# A nanobody against the Trp-centred face of RsfS

A tryptophan sits on a strand of RsfS, the ribosomal silencing factor of Alphaproteobacteria, with aliphatic side chains beside it and a largely hydrophobic helical stretch nearby. This surface is the site for a ranked series of nanobody variants. All structures and binding effects described here are computed predictions, not experimental findings.

Target sequence: MQPRDSADVVLDLILKRLDDMKAEETVTIDLRGKSAFSDYMVITTGRSNRHVGSLAETVAKGLKESGNKKLHIEGLPNCDWVLIDTGEVIVHVFRPEVREFYNLERLWTQSPGDDKIELKAV

Starting nanobody: EVQLVESGGGLVQPGGSLTLSCAASGFTSSILRMAWYRQAPGKKRELVAGVYGGYLKEYMDSVKGRFTISRDNAKNSVYLQMNSLRAEDTAVYYCAASSWSNPLQEYWGQGTLVTVSS

A model of the two together, with the target as the first chain:
Amino acid sequence: MQPRDSADVVLDLILKRLDDMKAEETVTIDLRGKSAFSDYMVITTGRSNRHVGSLAETVAKGLKESGNKKLHIEGLPNCDWVLIDTGEVIVHVFRPEVREFYNLERLWTQSPGDDKIELKAV
Amino acid sequence: EVQLVESGGGLVQPGGSLTLSCAASGFTSSILRMAWYRQAPGKKRELVAGVYGGYLKEYMDSVKGRFTISRDNAKNSVYLQMNSLRAEDTAVYYCAASSWSNPLQEYWGQGTLVTVSS
Repeated sequence: MQPRDSADVVLDLILKRLDDMKAEETVTIDLRGKSAFSDYMVITTGRSNRHVGSLAETVAKGLKESGNKKLHIEGLPNCDWVLIDTGEVIVHVFRPEVREFYNLERLWTQSPGDDKIELKAV
Repeated sequence: EVQLVESGGGLVQPGGSLTLSCAASGFTSSILRMAWYRQAPGKKRELVAGVYGGYLKEYMDSVKGRFTISRDNAKNSVYLQMNSLRAEDTAVYYCAASSWSNPLQEYWGQGTLVTVSS
């Protein structure tokens, strides 16, 4: 893996912030070769709406402080499911019930992605 | 009031094609997911295809390569292009959607019948 910097640096920052705030069951999916839009997807859980909100806030703050100016965020203020799209990494922060209901992770275990994107190992 | 209105169902021969449409209205927040489900007589409703935002799509195994889901966010509409239709695709097709403000609340259309028969 090349140290390209942007995606790997962004990913590392996100994972450290999530861990610091006690995010639960964090999963990282390598999207390179599977998606035209992002290099990684991060899926994680907060225990409550407030915890989801705090996780999203610390991630967004860390990204802004590191110079990332182009964040798209959905799911505020309710915080049942918050999406943070940095371009390189898409972060999903779920309440447990919502994560179970949608089960996004299975999309990568069922198929190589839509429209014949080839799977690549992390 | 949230409403989902499907159209485009009908009778088609095996191997044929059909496009289903669904227009959503009444949502006050961004739509998170739009999806097509189907239900054949005597069977439970099953997911056919779904689209999350503008980038993530999912398909049931038996329709991959034959069906394509797409979404027009400006019109709050979702489409299902169905090619190479088979008799087992006969069902009532339902549009479903949810929003970011309440992801566990799904809204449903009334359904449109697709019959694949010679």

Numbering runs sequentially along each chain and follows no antibody scheme. The target's tryptophan is Trp81, and at the outset the binder meets it with Leu32 of CDR1, Tyr52 of CDR2, and Trp100 and Pro103 of CDR3. Each candidate is made from the incumbent, the best design so far, and compared with it.

## Around target Trp81 and Tyr102

Introducing Y52R and S98F into the binder lowers its predicted affinity. Binder Tyr52 lies against target Trp81, Tyr102 and Leu104, whereas the arginine, in a different pose, reaches target Lys70 and forms a salt bridge with Asp85. In CDR3, Phe98 trades the serine's hydrogen bond to target Tyr102 for contact with Phe37. The new pairings apparently do not repay the old ones, and the starting design stays.

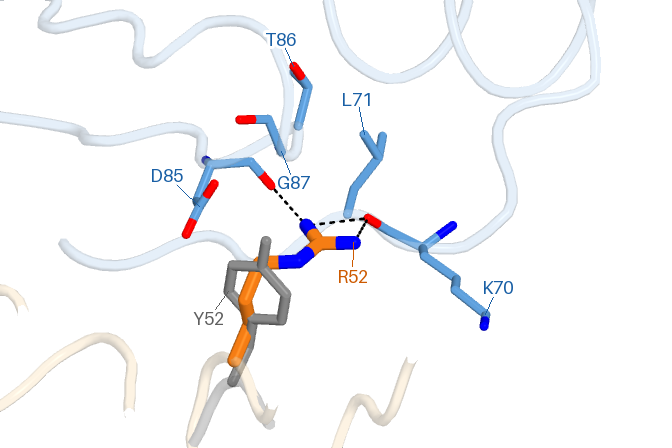
Y52R near target Lys70 and Asp85, with the old binder laid onto the new pose, the old side chain gray, the new one orange and target residues blue. Only one of the repeated predictions is pictured each time, with dashes for its possible hydrogen bonds; the text counts only contacts that most of the models share.

The candidate with L32A and Q105K is predicted to bind better than the incumbent and replaces it. Binder Ala32 keeps the leucine's contact with target Trp81 but gives up Tyr102, and neither residue at CDR3 position 105 touches the target consistently. Binder Ser98 loses its hydrogen bond, while Tyr55 gains contact with Ala121 in the target's C-terminal tail. A smaller residue may ease crowding at Trp81, though the two mutations cannot be judged separately.

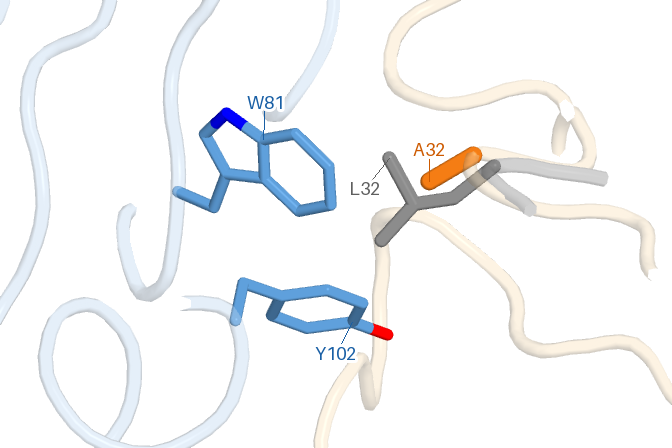
L32A beside target Trp81 and Tyr102.

## CDR2 and the target's C-terminal tail

Y55I with K57N makes predicted binding little different, and neither is kept. Binder Ile55 loses the tyrosine's hydrogen bond to target Asp85 but still rests on Leu83 and Ile90. Binder Asn57 removes a positive charge from beside target Lys120. Both positions retain their main-chain hydrogen bonds to the tail, which need no particular side chain and may account for the tolerance.

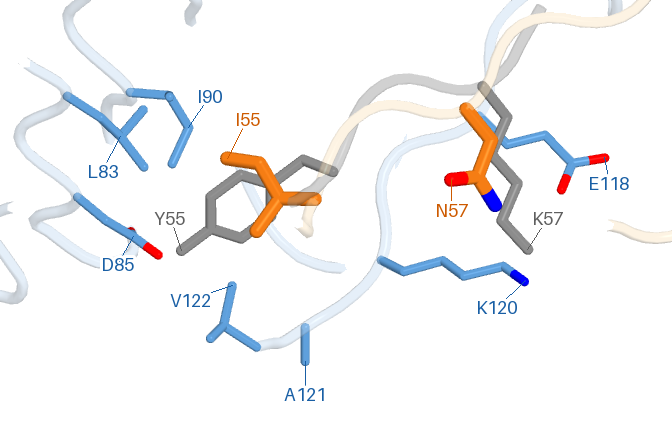
Y55I and K57N among target Leu83, Asp85, Ile90, Glu118 and Lys120.

Introducing K57A and L104F sharply reduces computed affinity. In the incumbent, Lys57 lies along target Glu118 and Lys120, and Leu104 of CDR3 sits against target Val98 and Phe101. The candidate cannot be placed reliably on the target, so there are no new contacts to explain the loss.

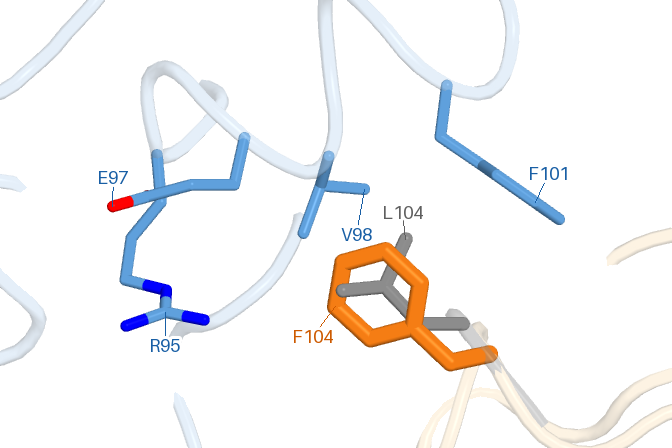
Binder mutation L104F with target Arg95, Glu97, Val98 and Phe101.

The R33F and G54E candidate is expected to bind about as well as the incumbent, which stays. Phe33 in CDR1 leans on target Tyr102 as the arginine does, and Glu54 in CDR2 preserves the glycine's main-chain hydrogen bond to target Val122. Binder Lys57 no longer holds its charge near target Lys120, but no net benefit follows.

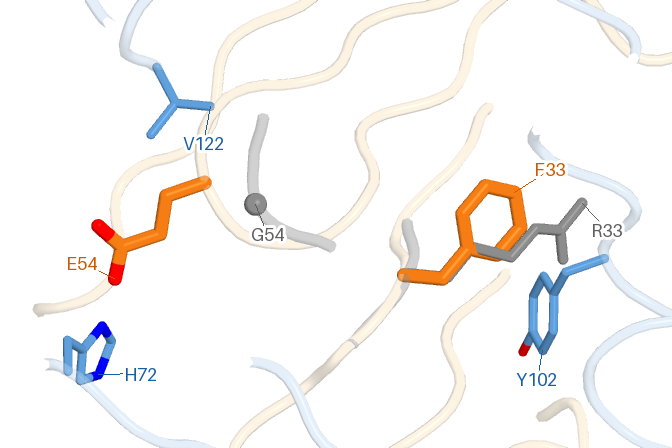
G54E and R33F with target His72, Tyr102 and Val122.

R33F with K57T makes predicted binding stronger, and both are carried forward. Binder Phe33 again meets target Tyr102. Binder Thr57 keeps the main-chain pairing with target Glu118, adds a hydrogen bond to that residue's backbone and removes the like charge near Lys120. Binder Tyr52 also gains a hydrogen bond to target Arg106. Comparison with the preceding candidate points toward the threonine, unless G54E there masks a benefit from Phe33.

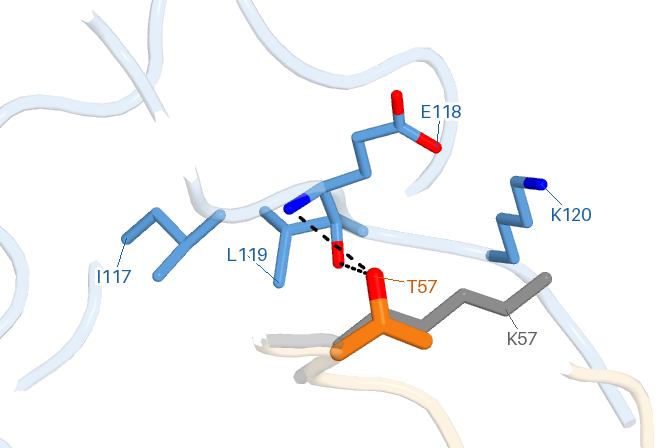
K57T alongside target Ile117, Glu118, Leu119 and Lys120.

Introducing A32L and T57I greatly decreases modelled affinity. Binder Leu32 touches target Trp81, as the alanine does. Binder Ile57 lies against target Glu118 and Lys120 but lacks the threonine's extra hydrogen bond. Since binder Gly54 and Ser98 regain hydrogen bonds, the contacts hardly explain so large a fall. Renewed crowding at position 32 is one possibility.

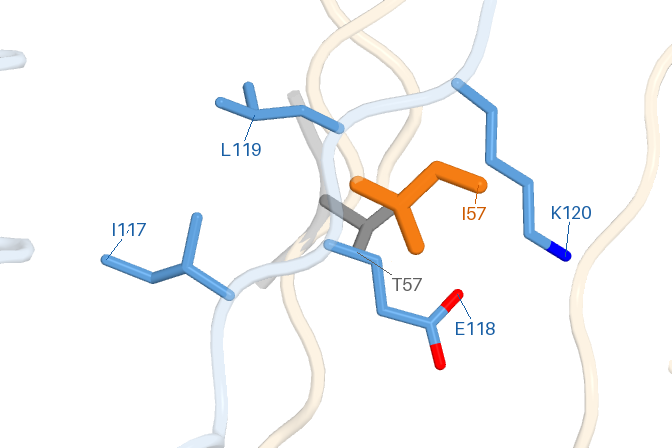
T57I alongside target Ile117, Glu118, Leu119 and Lys120.

## CDR2 and CDR3 on either side of target Trp81

The Y52I and W100F candidate is predicted to bind less well than the incumbent. Binder Ile52 touches target Trp81 and Leu104 but gives up Tyr102 and the hydrogen bond to Arg106. Binder Phe100 meets the same target residues as the tryptophan (Glu74, Gly75, Trp81 and Leu83) with a smaller ring. The pose shifts, breaking main-chain bonds to the tail and the salt bridge from binder Glu58 to target Arg106, so the cost may extend beyond the mutated positions.

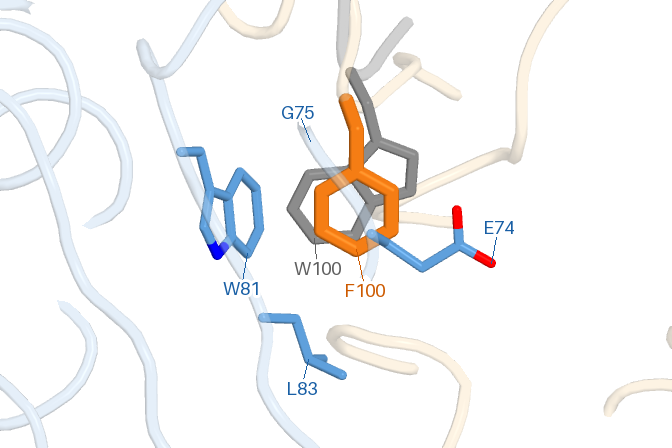
W100F against target Glu74, Gly75, Trp81 and Leu83.

Y59V with P103V makes computed binding weaker. Tyr59 of CDR2 only grazes the target's tail, and valine there makes no lasting contact. Binder Val103 keeps most of the proline's partners, including the backbone hydrogen bond to target Tyr102, but loses Asp80. The binder moves, and its Tyr52 lets go of target Arg106. Proline restricts the backbone and may help hold CDR3 in shape.

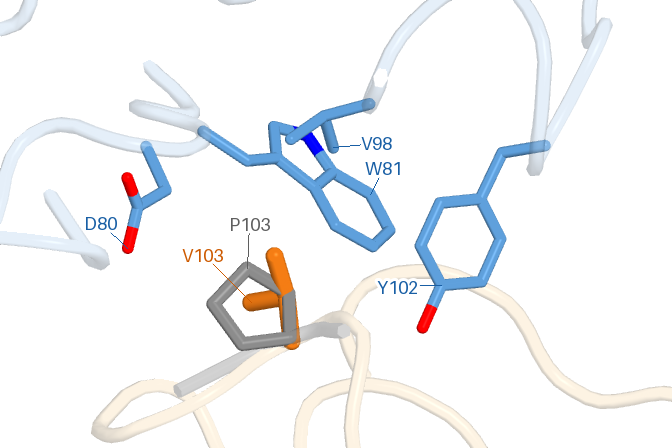
P103V among target Asp80, Trp81, Val98 and Tyr102.

Introducing G53A and T57K increases predicted affinity, giving a new incumbent. Gly53 of CDR2 scarcely reaches target Trp81, whereas alanine brings a methyl group and packs against it. The restored Lys57 makes no persistent contact, and binder Tyr55 gives up its backbone bond to the tail to settle against target Met41 and His92, hydrogen-bonding to the histidine. Packing on the folded body of the target seems worth more here than pairing with its tail, although neither mutation is tested alone.

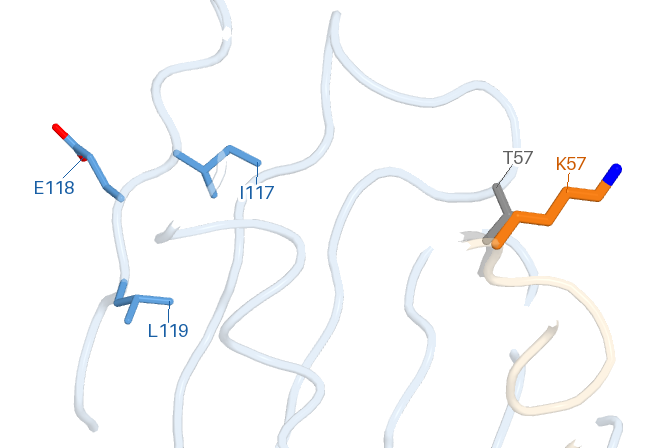
T57K with target Ile117, Glu118 and Leu119.

The W100Y and L104W candidate is expected to bind far less well than this incumbent. Binder Tyr100 keeps the tryptophan's neighbours but offers them a smaller, more polar ring. Binder Trp104 still touches target Val98 but exchanges Phe101 for Asp80, a less natural partner for a large hydrophobic group. Binder Ala53 also parts from target Trp81. Either mutation could be responsible.

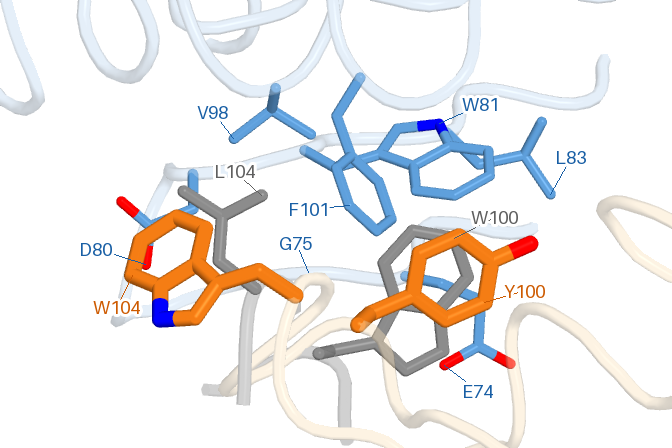
Binder mutations W100Y and L104W with target Glu74, Asp80, Trp81, Leu83, Val98 and Phe101.

A53S with W100F makes modelled binding much weaker. Binder Ser53 leaves target Trp81 and only brushes Leu83, while Phe100 retains the tryptophan's partners. Elsewhere, binder Tyr55 loses its packing on target Met41 and His92, and binder Pro103 its packing on target Tyr102. A hydroxyl in a nonpolar spot, together with a smaller ring, may loosen the whole fit.

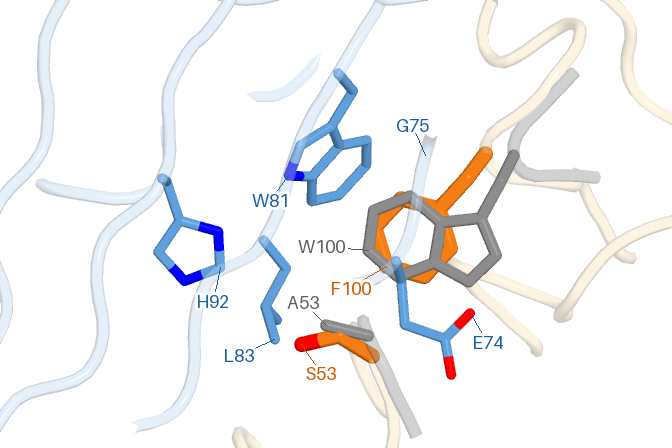
W100F and A53S with target Glu74, Gly75, Trp81, Leu83 and His92.

## The helical patch from target Phe101 to Trp108

Introducing Y52V and L56D greatly lowers predicted affinity. Binder Tyr52 spans target Tyr102, Leu104 and Leu107 and bonds to Arg106, but valine reaches only Trp81. Leu56 of CDR2 nestles among target Leu104, Leu107 and Trp108. Aspartate keeps only Trp108 of these and hydrogen-bonds to target His92, and the pose shifts. Uncovering the leucines and placing a charge beside them are both likely to be costly.

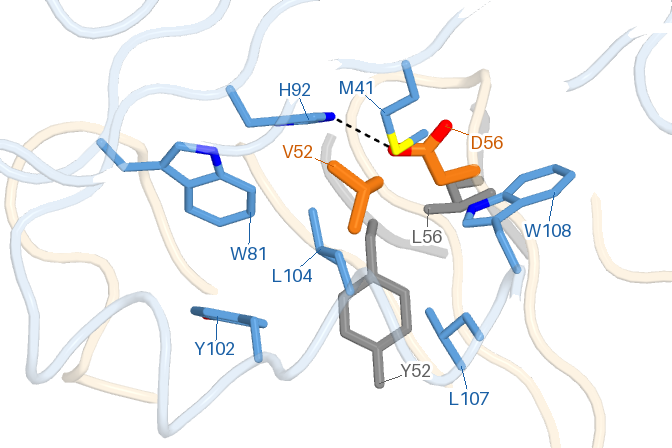
L56D and Y52V with target Trp81, His92, Tyr102, Leu104, Leu107 and Trp108.

The Y52L and E106P candidate is computed to bind less well than the incumbent. Binder Leu52 holds on to target Tyr102 and Leu104 but misses Leu107 and has no hydroxyl for Arg106. In CDR3, Pro106 loses the glutamate's contact with target Phe101. The binder again moves, which suggests that hydrophobic bulk only partly replaces the tyrosine, though the proline may contribute.

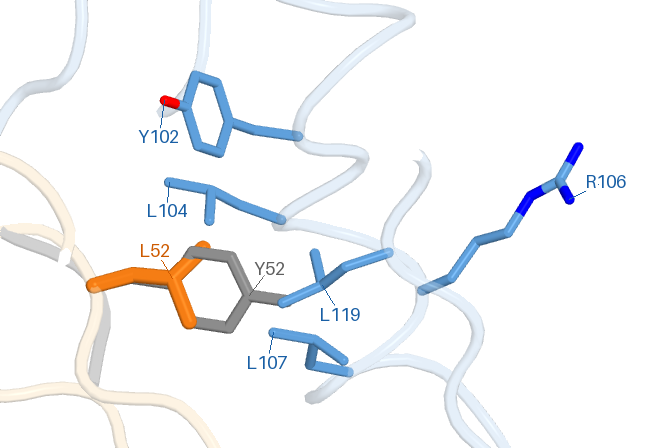
Y52L near target Tyr102, Leu104, Arg106 and Leu107.

Y52V with S98D makes predicted binding far weaker. Binder Val52 once more withdraws from the helical patch to target Trp81, and in the shifted pose binder Glu58 loses its salt bridge to target Arg106. Binder Asp98 hydrogen-bonds to target Tyr102, which the serine only skims, but that bond appears too little to make up for the missing ring.

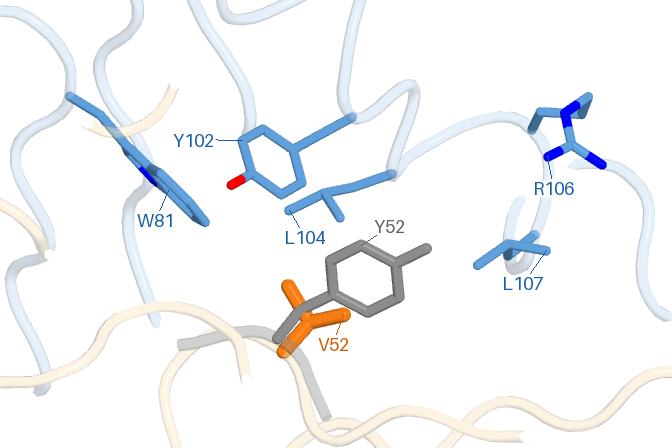
Y52V with target Trp81, Tyr102, Leu104, Arg106 and Leu107.

## The strands from target Glu74 to His92

Introducing F33Y and W100N markedly decreases expected affinity. Binder Tyr33 rests on target Tyr102 as the phenylalanine does. Binder Asn100 hydrogen-bonds to target Glu74 and touches Gly75 but no longer covers Trp81 or Leu83, and Ala53, Tyr55 and Leu56 of CDR2 each lose some packing. Removal of the broad indole surface is the likelier cause, despite new contacts from binder Ser30 and Ser101.

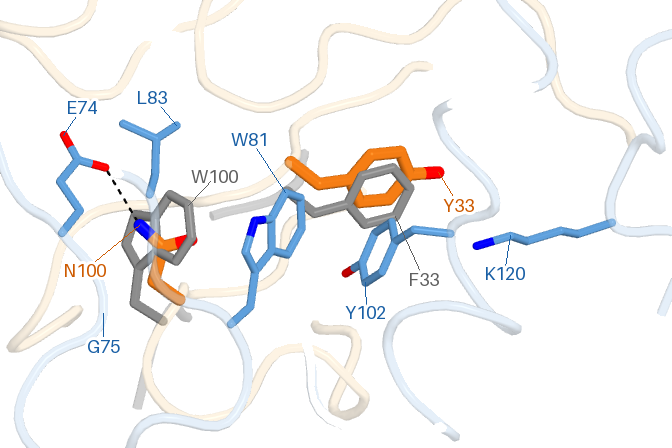
W100N and F33Y with target Glu74, Gly75, Trp81, Leu83 and Tyr102.

The Y55D and L104T candidate is predicted to bind far less well than the incumbent. Binder Tyr55 lies among target Phe37, Met41, Ile90 and His92, whereas the short, charged aspartate finds no stable partner. Binder Thr104 still meets target Val98 and Phe101, but the pose shifts and binder Pro103 no longer packs against target Tyr102. The vacated hydrophobic patch plausibly explains much of the loss.

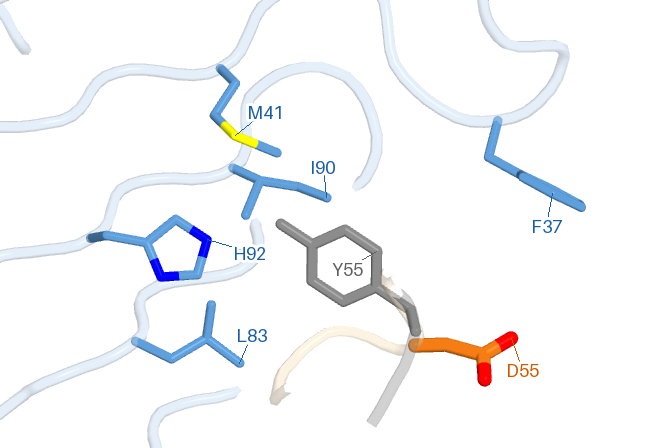
Y55D with target Phe37, Met41, Leu83, Ile90 and His92.

Y55D with P103D makes computed binding much weaker, and the incumbent stands. The mutations replace the ring beside target Met41 and the proline beside target Trp81 and Val98 with carboxylates, which are costly to take out of water. No trustworthy pose emerges, so this explanation rests on the incumbent's contacts alone.

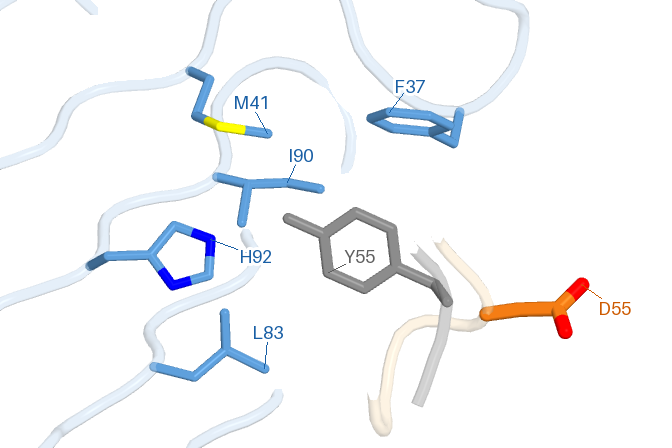
Y55D with the variant laid onto the incumbent's pose, near target Phe37, Met41, Ile90 and His92.

## What this surface asks of a binder

The best design overall is the candidate that introduces G53A and T57K. It differs from the start by L32A, R33F, G53A and Q105K, position 57 having returned to lysine. It ranks far above the start in predicted binding, and its interface is modelled with confidence.

Final nanobody: EVQLVESGGGLVQPGGSLTLSCAASGFTSSIAFMAWYRQAPGKKRELVAGVYAGYLKEYMDSVKGRFTISRDNAKNSVYLQMNSLRAEDTAVYYCAASSWSNPLKEYWGQGTLVTVSS

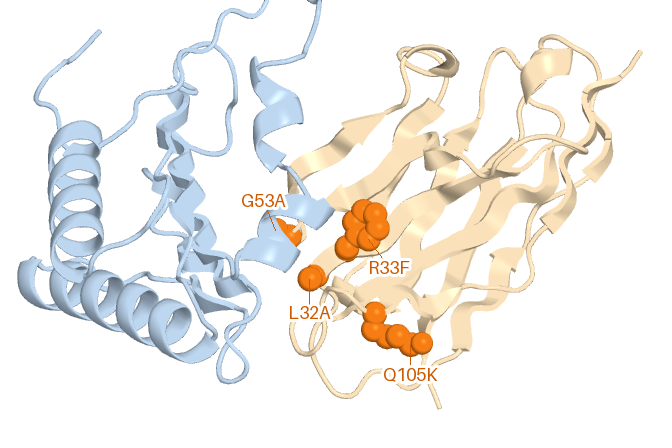
The whole final complex, with the target pale blue, the binder pale orange and the side chains that differ from the start as orange spheres.

Because the mutations come in pairs, the preference at any one position is an inference. Around target Trp81, the predictions favor small nonpolar residues at binder positions 32 and 53, a full-sized tryptophan at 100 and proline at 103.

On the helical patch they favor binder Tyr52, whose ring covers hydrophobic residues while its hydroxyl can reach target Arg106. Every candidate that replaces it changes pose and ranks lower. Beside it, binder Leu56 covers target Leu104, Leu107 and Trp108, and binder Glu58 supplies the salt bridge to Arg106. Binder Phe33 and Leu104 extend the nonpolar contact over target Tyr102, Val98 and Phe101.

At binder position 55 the predictions favor a hydrophobic side chain: tyrosine reaches target Met41 and His92 in the best design, and isoleucine is tolerated in an earlier one. Pairing with the target's tail appears dispensable, and binder position 57 shows no simple preference. The changes to avoid are smaller residues at binder positions 52 and 100, aspartate at 55, 56 or 103, and probably a polar group at 53 or a bulky aromatic at 104. In these models, a new hydrogen bond seldom repays the loss of a well-seated ring.